# Designing a nanobody against a bacterial PaaI family thioesterase

Target, a bacterial PaaI family thioesterase: MSLIPDSELSGYAKLIGYRLMRWEPDFAEIVLDLGPEHHNRGHVAHGGVLATLIDTACGFAGCWAPPGESRAAVTLSMTTQFLAPAKSGRLIATGRRVGGGRGVFFATAEIRDADGAVVARGEGVFRYRDSSNRP

Starting nanobody (VHH), numbered sequentially along the chain: QVQLVESGGGLVQAGGSLRLSCAASGFLSLNGNIYWYRQAPGKEREWVAAIQLSNGDTRYADSVKGRFTISRDNAKNTVYLQMNSLKPEDTAVYYCNVQVPDYGGDTPNYWGQGTQVTVSA

The two are predicted to dock like this:
């Protein structure tokens, strides 16, 4: 079940079609059902769509906060490796916070298709936007 | 659009029990995190309990741990706060809150109107 009801999605989440499915300490799972609107000229998922999933999974993973707190971040840099084409079906991006401190965090993400094959991987560096920090 | 309604508050003697309810009106499924907060007169609003509806994980403030239990009713799209062994210091207006997950800025929040709990000595 998607954690964000459709009426509450950001404009970008609506535009791309991704959905947050799990959000736990240091972890996030994002899904996207591929359609023609996501294709490049070669009729496979555009690299920018895959980069969006990597960025989003990483950002959520580092910004989980316990009750009474909130965390926000902006992307400083990210890298995406495109490992296999994806044409249709559901993509599953899993993001994990793997390090960081008060001001920045590091996260990795991986995109798999419905058969479990790795489509893309990535990592990034993110800056927290306020004084809400992790120990 | 999310709309939250709390109920079940009232007056109870110390040591007694109450069950609070939070129903999401106009919302067919609560898929995110649901929180209970409380605010005593002249105090800041404080967190009490939370449940993540996707997996059922629960968390509690230390001041209520062992006495309060948060739960859900899947059939009625409702979250409950069972409050046992109530103390006068539990006297407060209790609020249900839903936070929409986000990491890029302000996290959207929805609050109910609150329900009064009064615990007499």
């Amino acid at each position: 079940m998607s954690l964000i009801p459709d009426s509450e999605l950001s404009g970008y989440a609506k535009l791309i079609g991704y959905r947050l499915m799990r959000w736990e300490p240091d972890f996030a799972e994002i899904v996207l059902d591929l359609g023609p609107e996501h294709h490049n000229r070669g009729h496979v998922a555009h690299g920018g769509v895959l980069a969006t999933l990597i960025d989003t999974a990483c950002g959520f993973a580092g910004c989980w906060a316990p009750p009474g707190e909130s965390r926000a971040a902006v992307t400083l840099s990210m890298t995406t490796q495109f490992l296999a084409p994806a044409k249709s079906g559901r993509l599953i991006a899993t993001g994990r916070r793997v390090g960081g401190g008060r001001g920045v965090f590091f996260a990795t993400a991986e995109i798999r298709d419905a058969d479990g094959a790795v489509v893309a991987r990535g990592e990034g560096v993110f800056r927290y936007r306020d004084s809400s920090n992790r120990p | 659009q999310v709309q939250l309604v709390e109920s079940g508050g009232g007056l109870v003697q110390a040591g007694g029990s109450l069950r609070l309810s939070c129903a999401a009106s106009g919302f067919l499924s609560l898929n995110g995190n649901i929180y209970w907060y409380r605010q005593a007169p002249g105090k800041e609003r404080e967190w009490v309990a939370a449940i993540q509806l996707s997996n059922g994980d629960t968390r509690y403030a230390d001041s209520v741990k062992g006495r309060f239990t948060i739960s859900r009713d899947n059939a009625k799209n409702t979250v409950y706060l069972q409050m046992n062994s109530l103390k006068p210091e539990d006297t407060a207006v209790y609020y249900c809150n839903v936070q929409v997950p986000d990491y890029g800025g302000d996290t959207p929040n929805y609050w109910g109107q609150g329900t009064q709990v009064t615990v007499s000595a």

All structures and outcomes here, including every statement about binding, are computed predictions rather than experimental measurements.

## Variant 1: T107P

T107P, in the binder's CDR3, outperforms the starting design in silico. The starting design has no reliably predicted placement on the target, and P107 makes no consistent contact of its own, so contacts do not explain the gain. Proline restricts backbone rotation and may help by stiffening the loop. This variant becomes the parent, the best design so far and the basis for the next substitution.

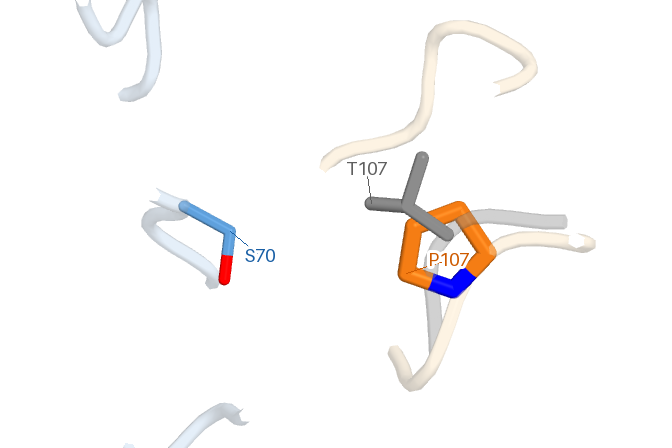
T107P near target S70, with the old side chain in gray, the new one in orange and the target in blue. Dashes in these pictures mark polar contacts in a single prediction; the text follows the consensus of the predictions, so the two can differ.

## Variant 2: R59L and P101M

Combining R59L in CDR2 with P101M in CDR3 gives a variant that underperforms the parent in silico by a wide margin. In the parent, binder R59 only grazes target W64, while binder P101 rests against the hydrophobic target residues I4, L20 and W23. The variant can no longer be docked with confidence. A flexible methionine may fail to hold the loop as proline does, but the two substitutions are not tested separately. Neither is kept.

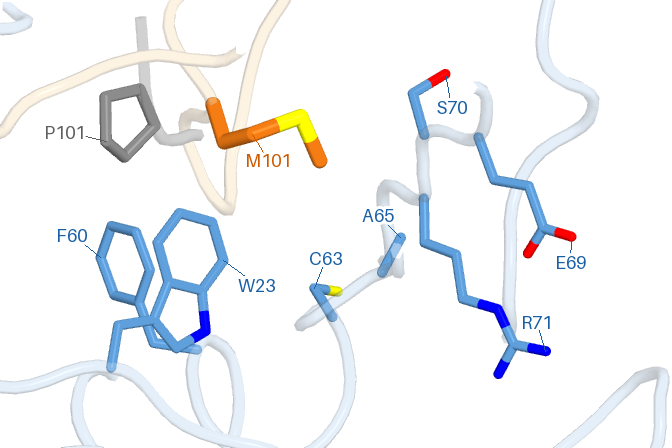
P101M, with nearby target residues including W23, F60 and C63.

## Variant 3: P108Y

With P108Y in CDR3, the design falls far below the parent in silico. Binder P108 makes only slight contact with target E8, yet with tyrosine there the predicted placement of the whole binder becomes uncertain. So faint a contact hardly accounts for this, which suggests that the proline matters for loop shape. P108 stays.

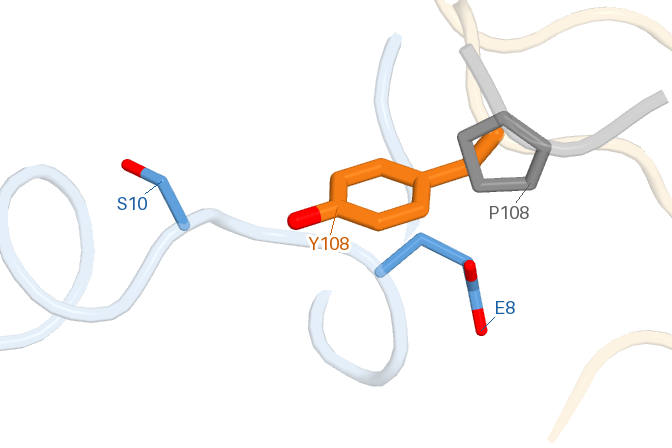
P108Y beside target E8 and S10.

## Variant 4: S54L and Y103N

S54L in CDR2 and Y103N in CDR3 together underperform the parent severely in silico. Binder S54 merely brushes target L3. Binder Y103, however, lies against the target's helical residues T56, G59, F60 and C63, and forms a backbone-to-backbone hydrogen bond with target A73. The variant has no dependable binding mode. Trading a broad ring for a small polar amide is the likelier cause, although S54L may contribute. Both are dropped.

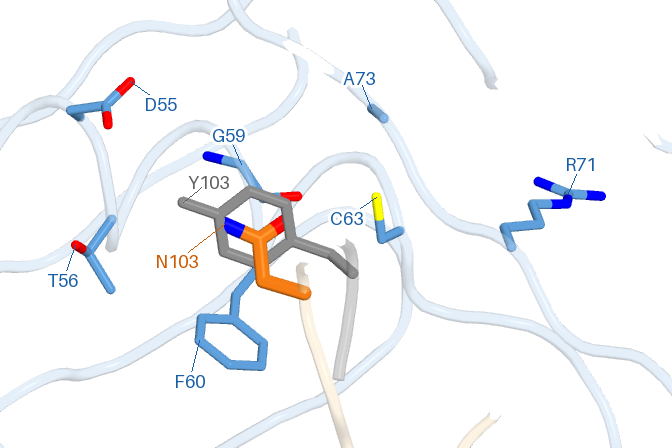
Y103N among target residues including T56, G59, F60, C63 and A73.

## Variant 5: Y103W and G104S

The neighboring CDR3 substitutions Y103W and G104S outperform the parent in silico. Binder W103 keeps the tyrosine's packing and its backbone hydrogen bond with target A73, and now also packs against target D55, A73 and F126. Binder S104 hydrogen-bonds to target R129 through its backbone, just as glycine does. The larger indole plausibly fills this site more completely, but the gain belongs to the pair, since serine could also affect the loop. Both enter the parent.

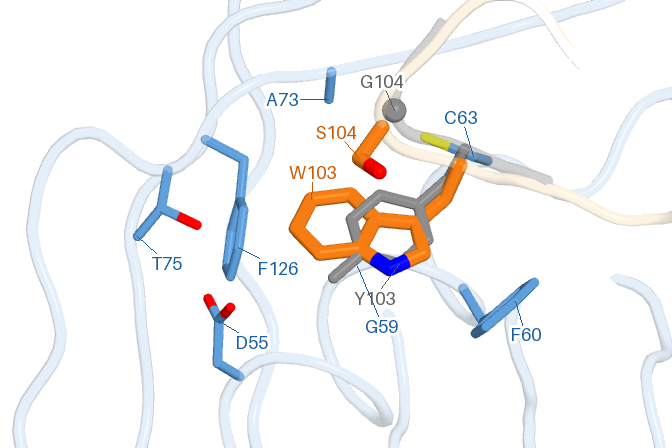
Y103W and G104S, with target residues including D55, F60, A73 and F126.

## Variant 6: T58I

In silico, T58I in CDR2 performs about as well as the parent. Neither threonine nor isoleucine contacts the target consistently, so the added hydrophobic surface has no apparent partner. Elsewhere, packing is lost between binder N31 and target M1 and between binder R59 and target W64, without an evident net cost. The parent keeps T58.

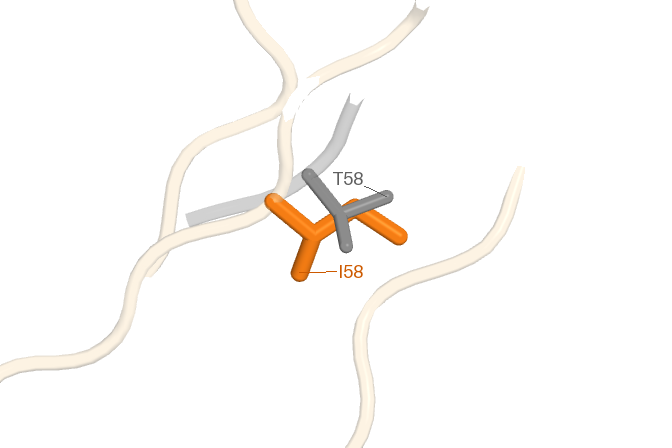
T58I, with no target residue close enough to be drawn.

## Variant 7: D102E and Y110K

D102E and Y110K, both in CDR3, leave the design level with the parent in silico. Either acid at binder position 102 only skims target W23, F60 and R71. Binder Y110 packs against target E8 and hydrogen-bonds to it; K110 retains the packing and pairs with that carboxylate in a salt bridge.

The binder also shifts on the target. Its R59 gains a salt bridge with target E69 and a hydrogen bond to the backbone of target P67. Meanwhile, binder N31, W47 and R59 lose their packing on target M1, P67 and W64, respectively. The gains and losses may cancel, and neither substitution is carried forward.

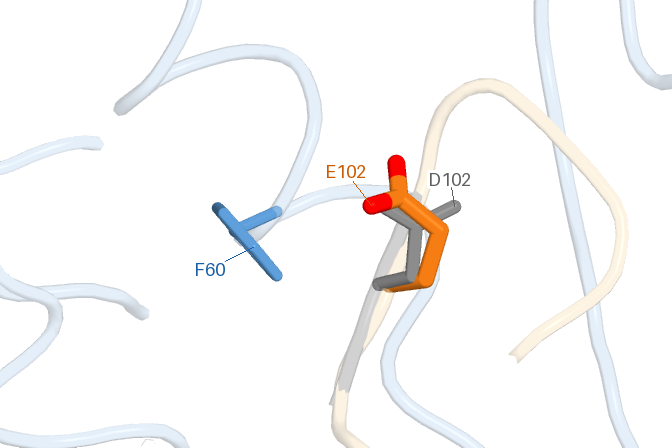
D102E near target F60.

## Variant 8: Y110L

Y110L underperforms the parent in silico. Leucine still packs against target E8 but cannot replace the tyrosine's hydrogen bond, and binder R59 also loses its packing on target W64. Taken with the lysine variant, this suggests that E8 is better served by a side chain offering a polar interaction as well as packing. Y110 remains.

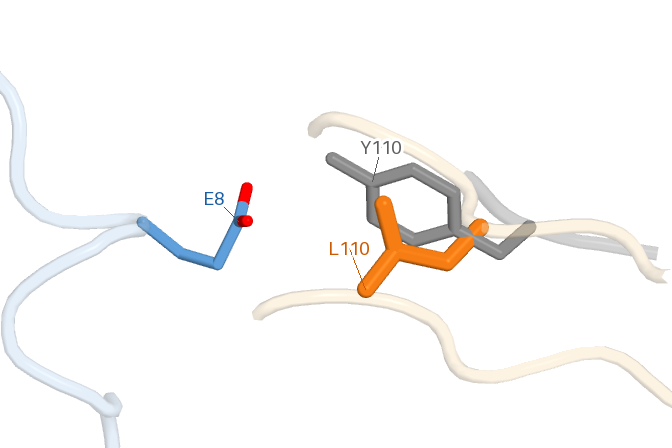
Y110L next to target E8.

## Variant 9: Q99R

The CDR3 substitution Q99R outperforms the parent in silico. Binder Q99 has only glancing contact with target S70 and P135, whereas R99 hydrogen-bonds to the backbone of target E69. Arginine's length and its hydrogen-bond donors probably let it reach a loop carbonyl that glutamine does not engage. R99 joins the parent.

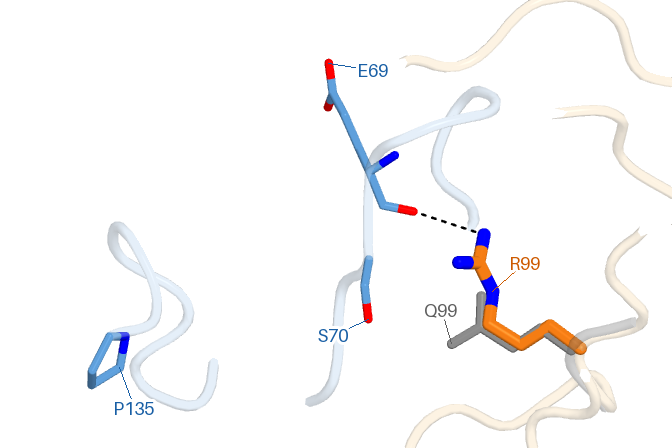
Q99R with target E69, S70 and P135.

## Variant 10: N31I and R99Q

Pairing N31I in CDR1 with the reversion R99Q in CDR3 underperforms the parent in silico. Binder N31 lightly touches the target's N-terminal M1, S2, L3 and P5, while I31 packs against target L3 and W23. Binder Q99 gives up the hydrogen bond to the target E69 backbone and just grazes target S70. The new hydrophobic packing is not enough to put the pair ahead, and this variant alone cannot divide the loss between them. The parent is unchanged.

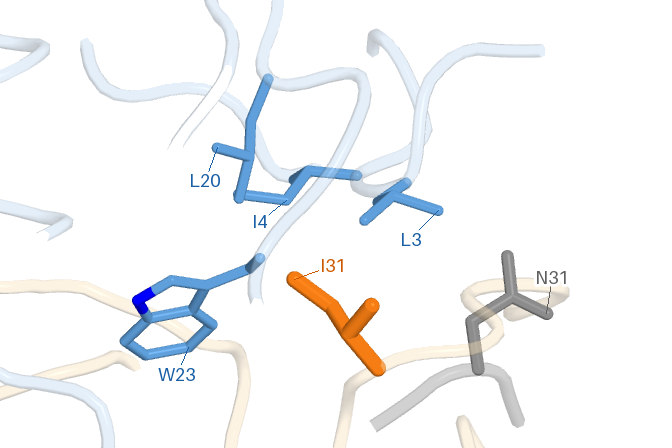
N31I near target L3, I4, L20 and W23, with the old binder laid onto the new pose.

## Variant 11: N33K

Introducing N33K in CDR1 yields a design that underperforms the parent in silico. Binder N33 has no persistent target contact, and K33 only just reaches target W64. These contacts do not explain the decline, though a long, charged side chain may be awkward here without an acidic partner. N33 is retained.

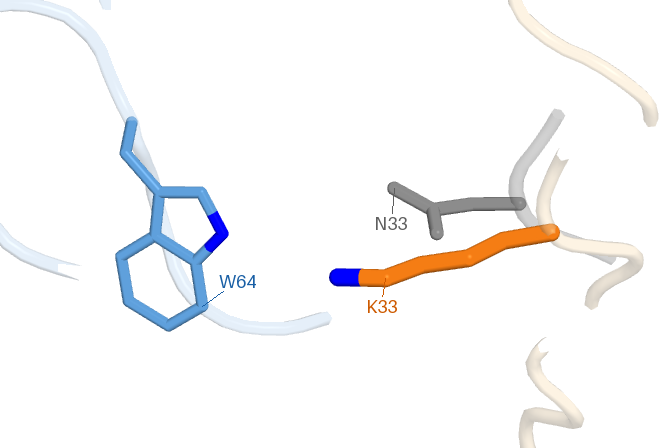
N33K near target W64.

## Variant 12: N31I

On its own, N31I also underperforms the parent in silico. The light contacts of binder N31 with target M1, S2, L3 and P5 give way to equally light ones with only L3 and P5. The packing on target W23 seen in variant 10 does not recur. Isoleucine is thus unfavorable even with binder R99 present, perhaps because a small polar residue better suits the target's N-terminal end. It is not adopted.

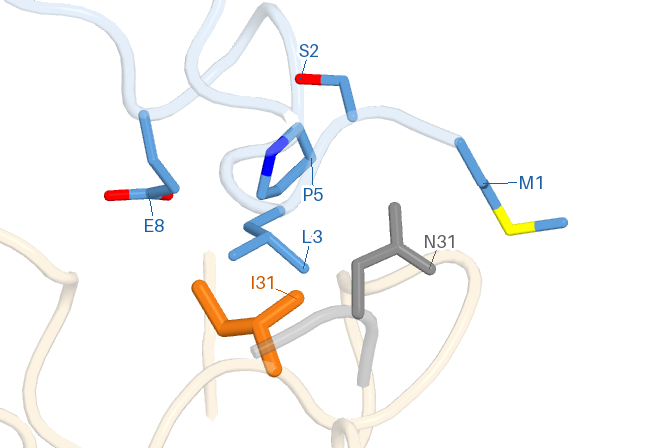
N31I alongside target M1, S2, L3, P5 and E8.

## Variant 13: L28T

L28T in CDR1 outperforms the parent in silico by a large margin. Binder L28 has no stable contact with the target. T28 hydrogen-bonds to the backbone of target D6 and S7, uses its own backbone in a further hydrogen bond to S7, and packs against that serine. A short side chain with a hydroxyl can engage exposed peptide groups as leucine cannot, and this likely anchors CDR1 to the target's N-terminal loop. The variant becomes the parent.

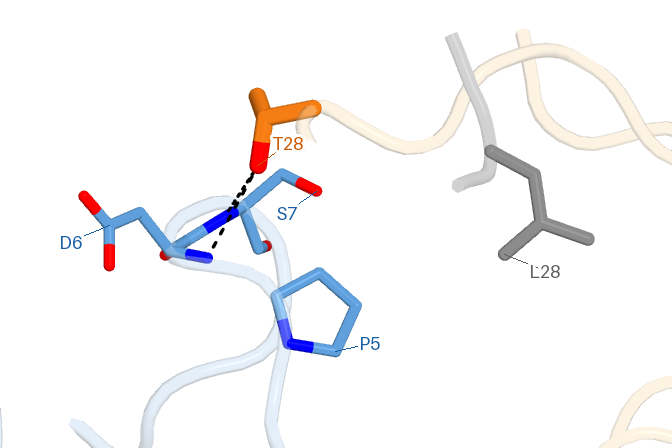
L28T with target P5, D6 and S7, with the old binder laid onto the new pose.

## Variant 14: N33K

In the parent that now carries T28, N33K underperforms heavily in silico. Binder N33 again has no regular contact, and K33 makes only marginal ones with target W64, A65 and P67. Binder T28, meanwhile, loses its hydrogen bonds to the backbone of target D6 and S7, along with its packing on S7. Lysine may disturb how CDR1 sits, and the larger penalty here could reflect having the T28 contacts to lose. N33 stays.

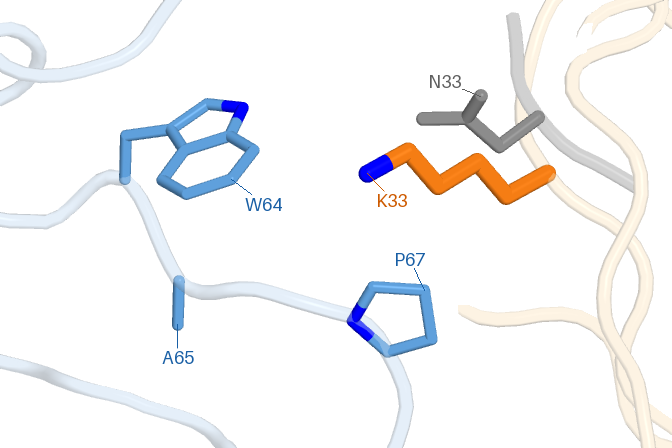
N33K near target W64, A65 and P67.

## Variant 15: N33K and R99Q

N33K combined with R99Q likewise ranks far beneath the parent in silico. Binder K33 brushes target W64 and A65, and the same T28 contacts disappear. In this parent, binder R99 no longer has a steady target contact, and Q99 only skims target E69 and S70. Because N33K alone already causes a large drop, this variant says little about position 99. Both substitutions are discarded.

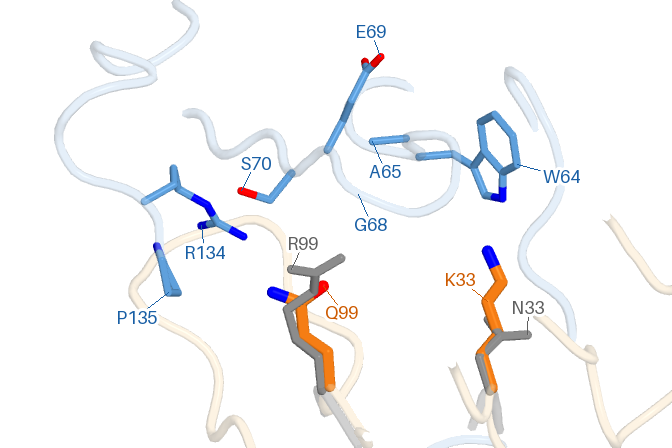
R99Q and N33K, with target residues including W64, A65, E69 and S70.

## Variant 16: N31F

N31F in CDR1 underperforms the parent sharply in silico. In this parent, binder N31 packs against target M1 and hydrogen-bonds to the backbone of target S2. F31 instead lies against target P5 and E8. Binder F27 loses its own packing on E8, and binder T28 loses its hydrogen bonds to the target D6 and S7 backbone. The bulky ring seems to gain contacts at its neighbors' expense and, like isoleucine, lacks asparagine's polar amide. N31 is kept.

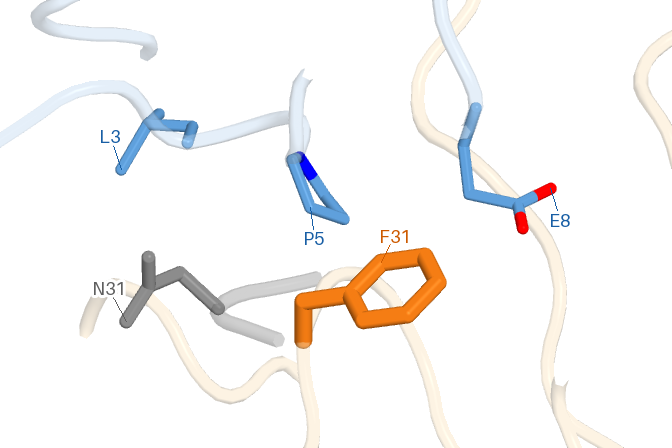
N31F near target L3, P5 and E8, with the old binder laid onto the new pose.

## The best design

The best design overall is variant 13, which carries L28T, Q99R, Y103W, G104S and T107P. It far outperforms the starting design in silico, and its interface is predicted with confidence.

Final sequence: QVQLVESGGGLVQAGGSLRLSCAASGFTSLNGNIYWYRQAPGKEREWVAAIQLSNGDTRYADSVKGRFTISRDNAKNTVYLQMNSLKPEDTAVYYCNVRVPDWSGDPPNYWGQGTQVTVSA

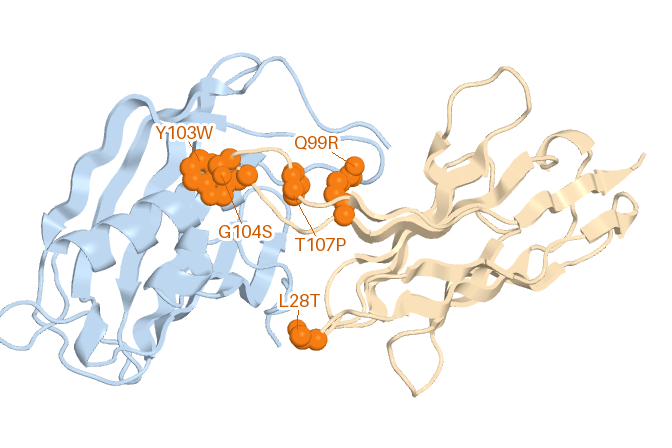
The whole final complex, with the target in pale blue, the binder in pale orange and the side chains that differ from the start as orange spheres.

## What this target wants from a binder

In CDR3, the predictions favor a large aromatic residue at position 103. W103 covers the target's helical D55, T56, G59, F60 and C63 and reaches strand residues A73 and F126. Its benefit is seen only together with S104, whose backbone hydrogen-bonds to target R129. Compact nonpolar residues cover a second patch: binder V100 packs on target I4 and E8, and binder P101 on target I4, L20 and W23.

Along the target's N-terminal loop, the predictions favor small hydrogen-bonding side chains in CDR1, with T28 against target D6 and S7 and N31 against target M1 and S2. Binder F27 adds packing on target P5 and E8. At binder position 110, the preference is for packing plus a polar bond to E8, which tyrosine supplies, as does lysine in combination with D102E.

Target P67 is cradled by binder Y35, W47, A50 and R59, and R59 also packs on target W64; none of these binder positions is varied alone. Prolines at binder positions 107 and 108 are favored, possibly for loop shape. Arginine at 99 is favored when introduced, although its hydrogen bond does not persist in the final model.

The predictions argue against isoleucine or phenylalanine at binder position 31, lysine at 33, tyrosine at 108 and leucine at 110. P101M and Y103N also look risky, though each is tested only in a pair. Overall, they favor keeping the CDR3 packing and the CDR1 hydrogen bonds intact over adding a contact that displaces them.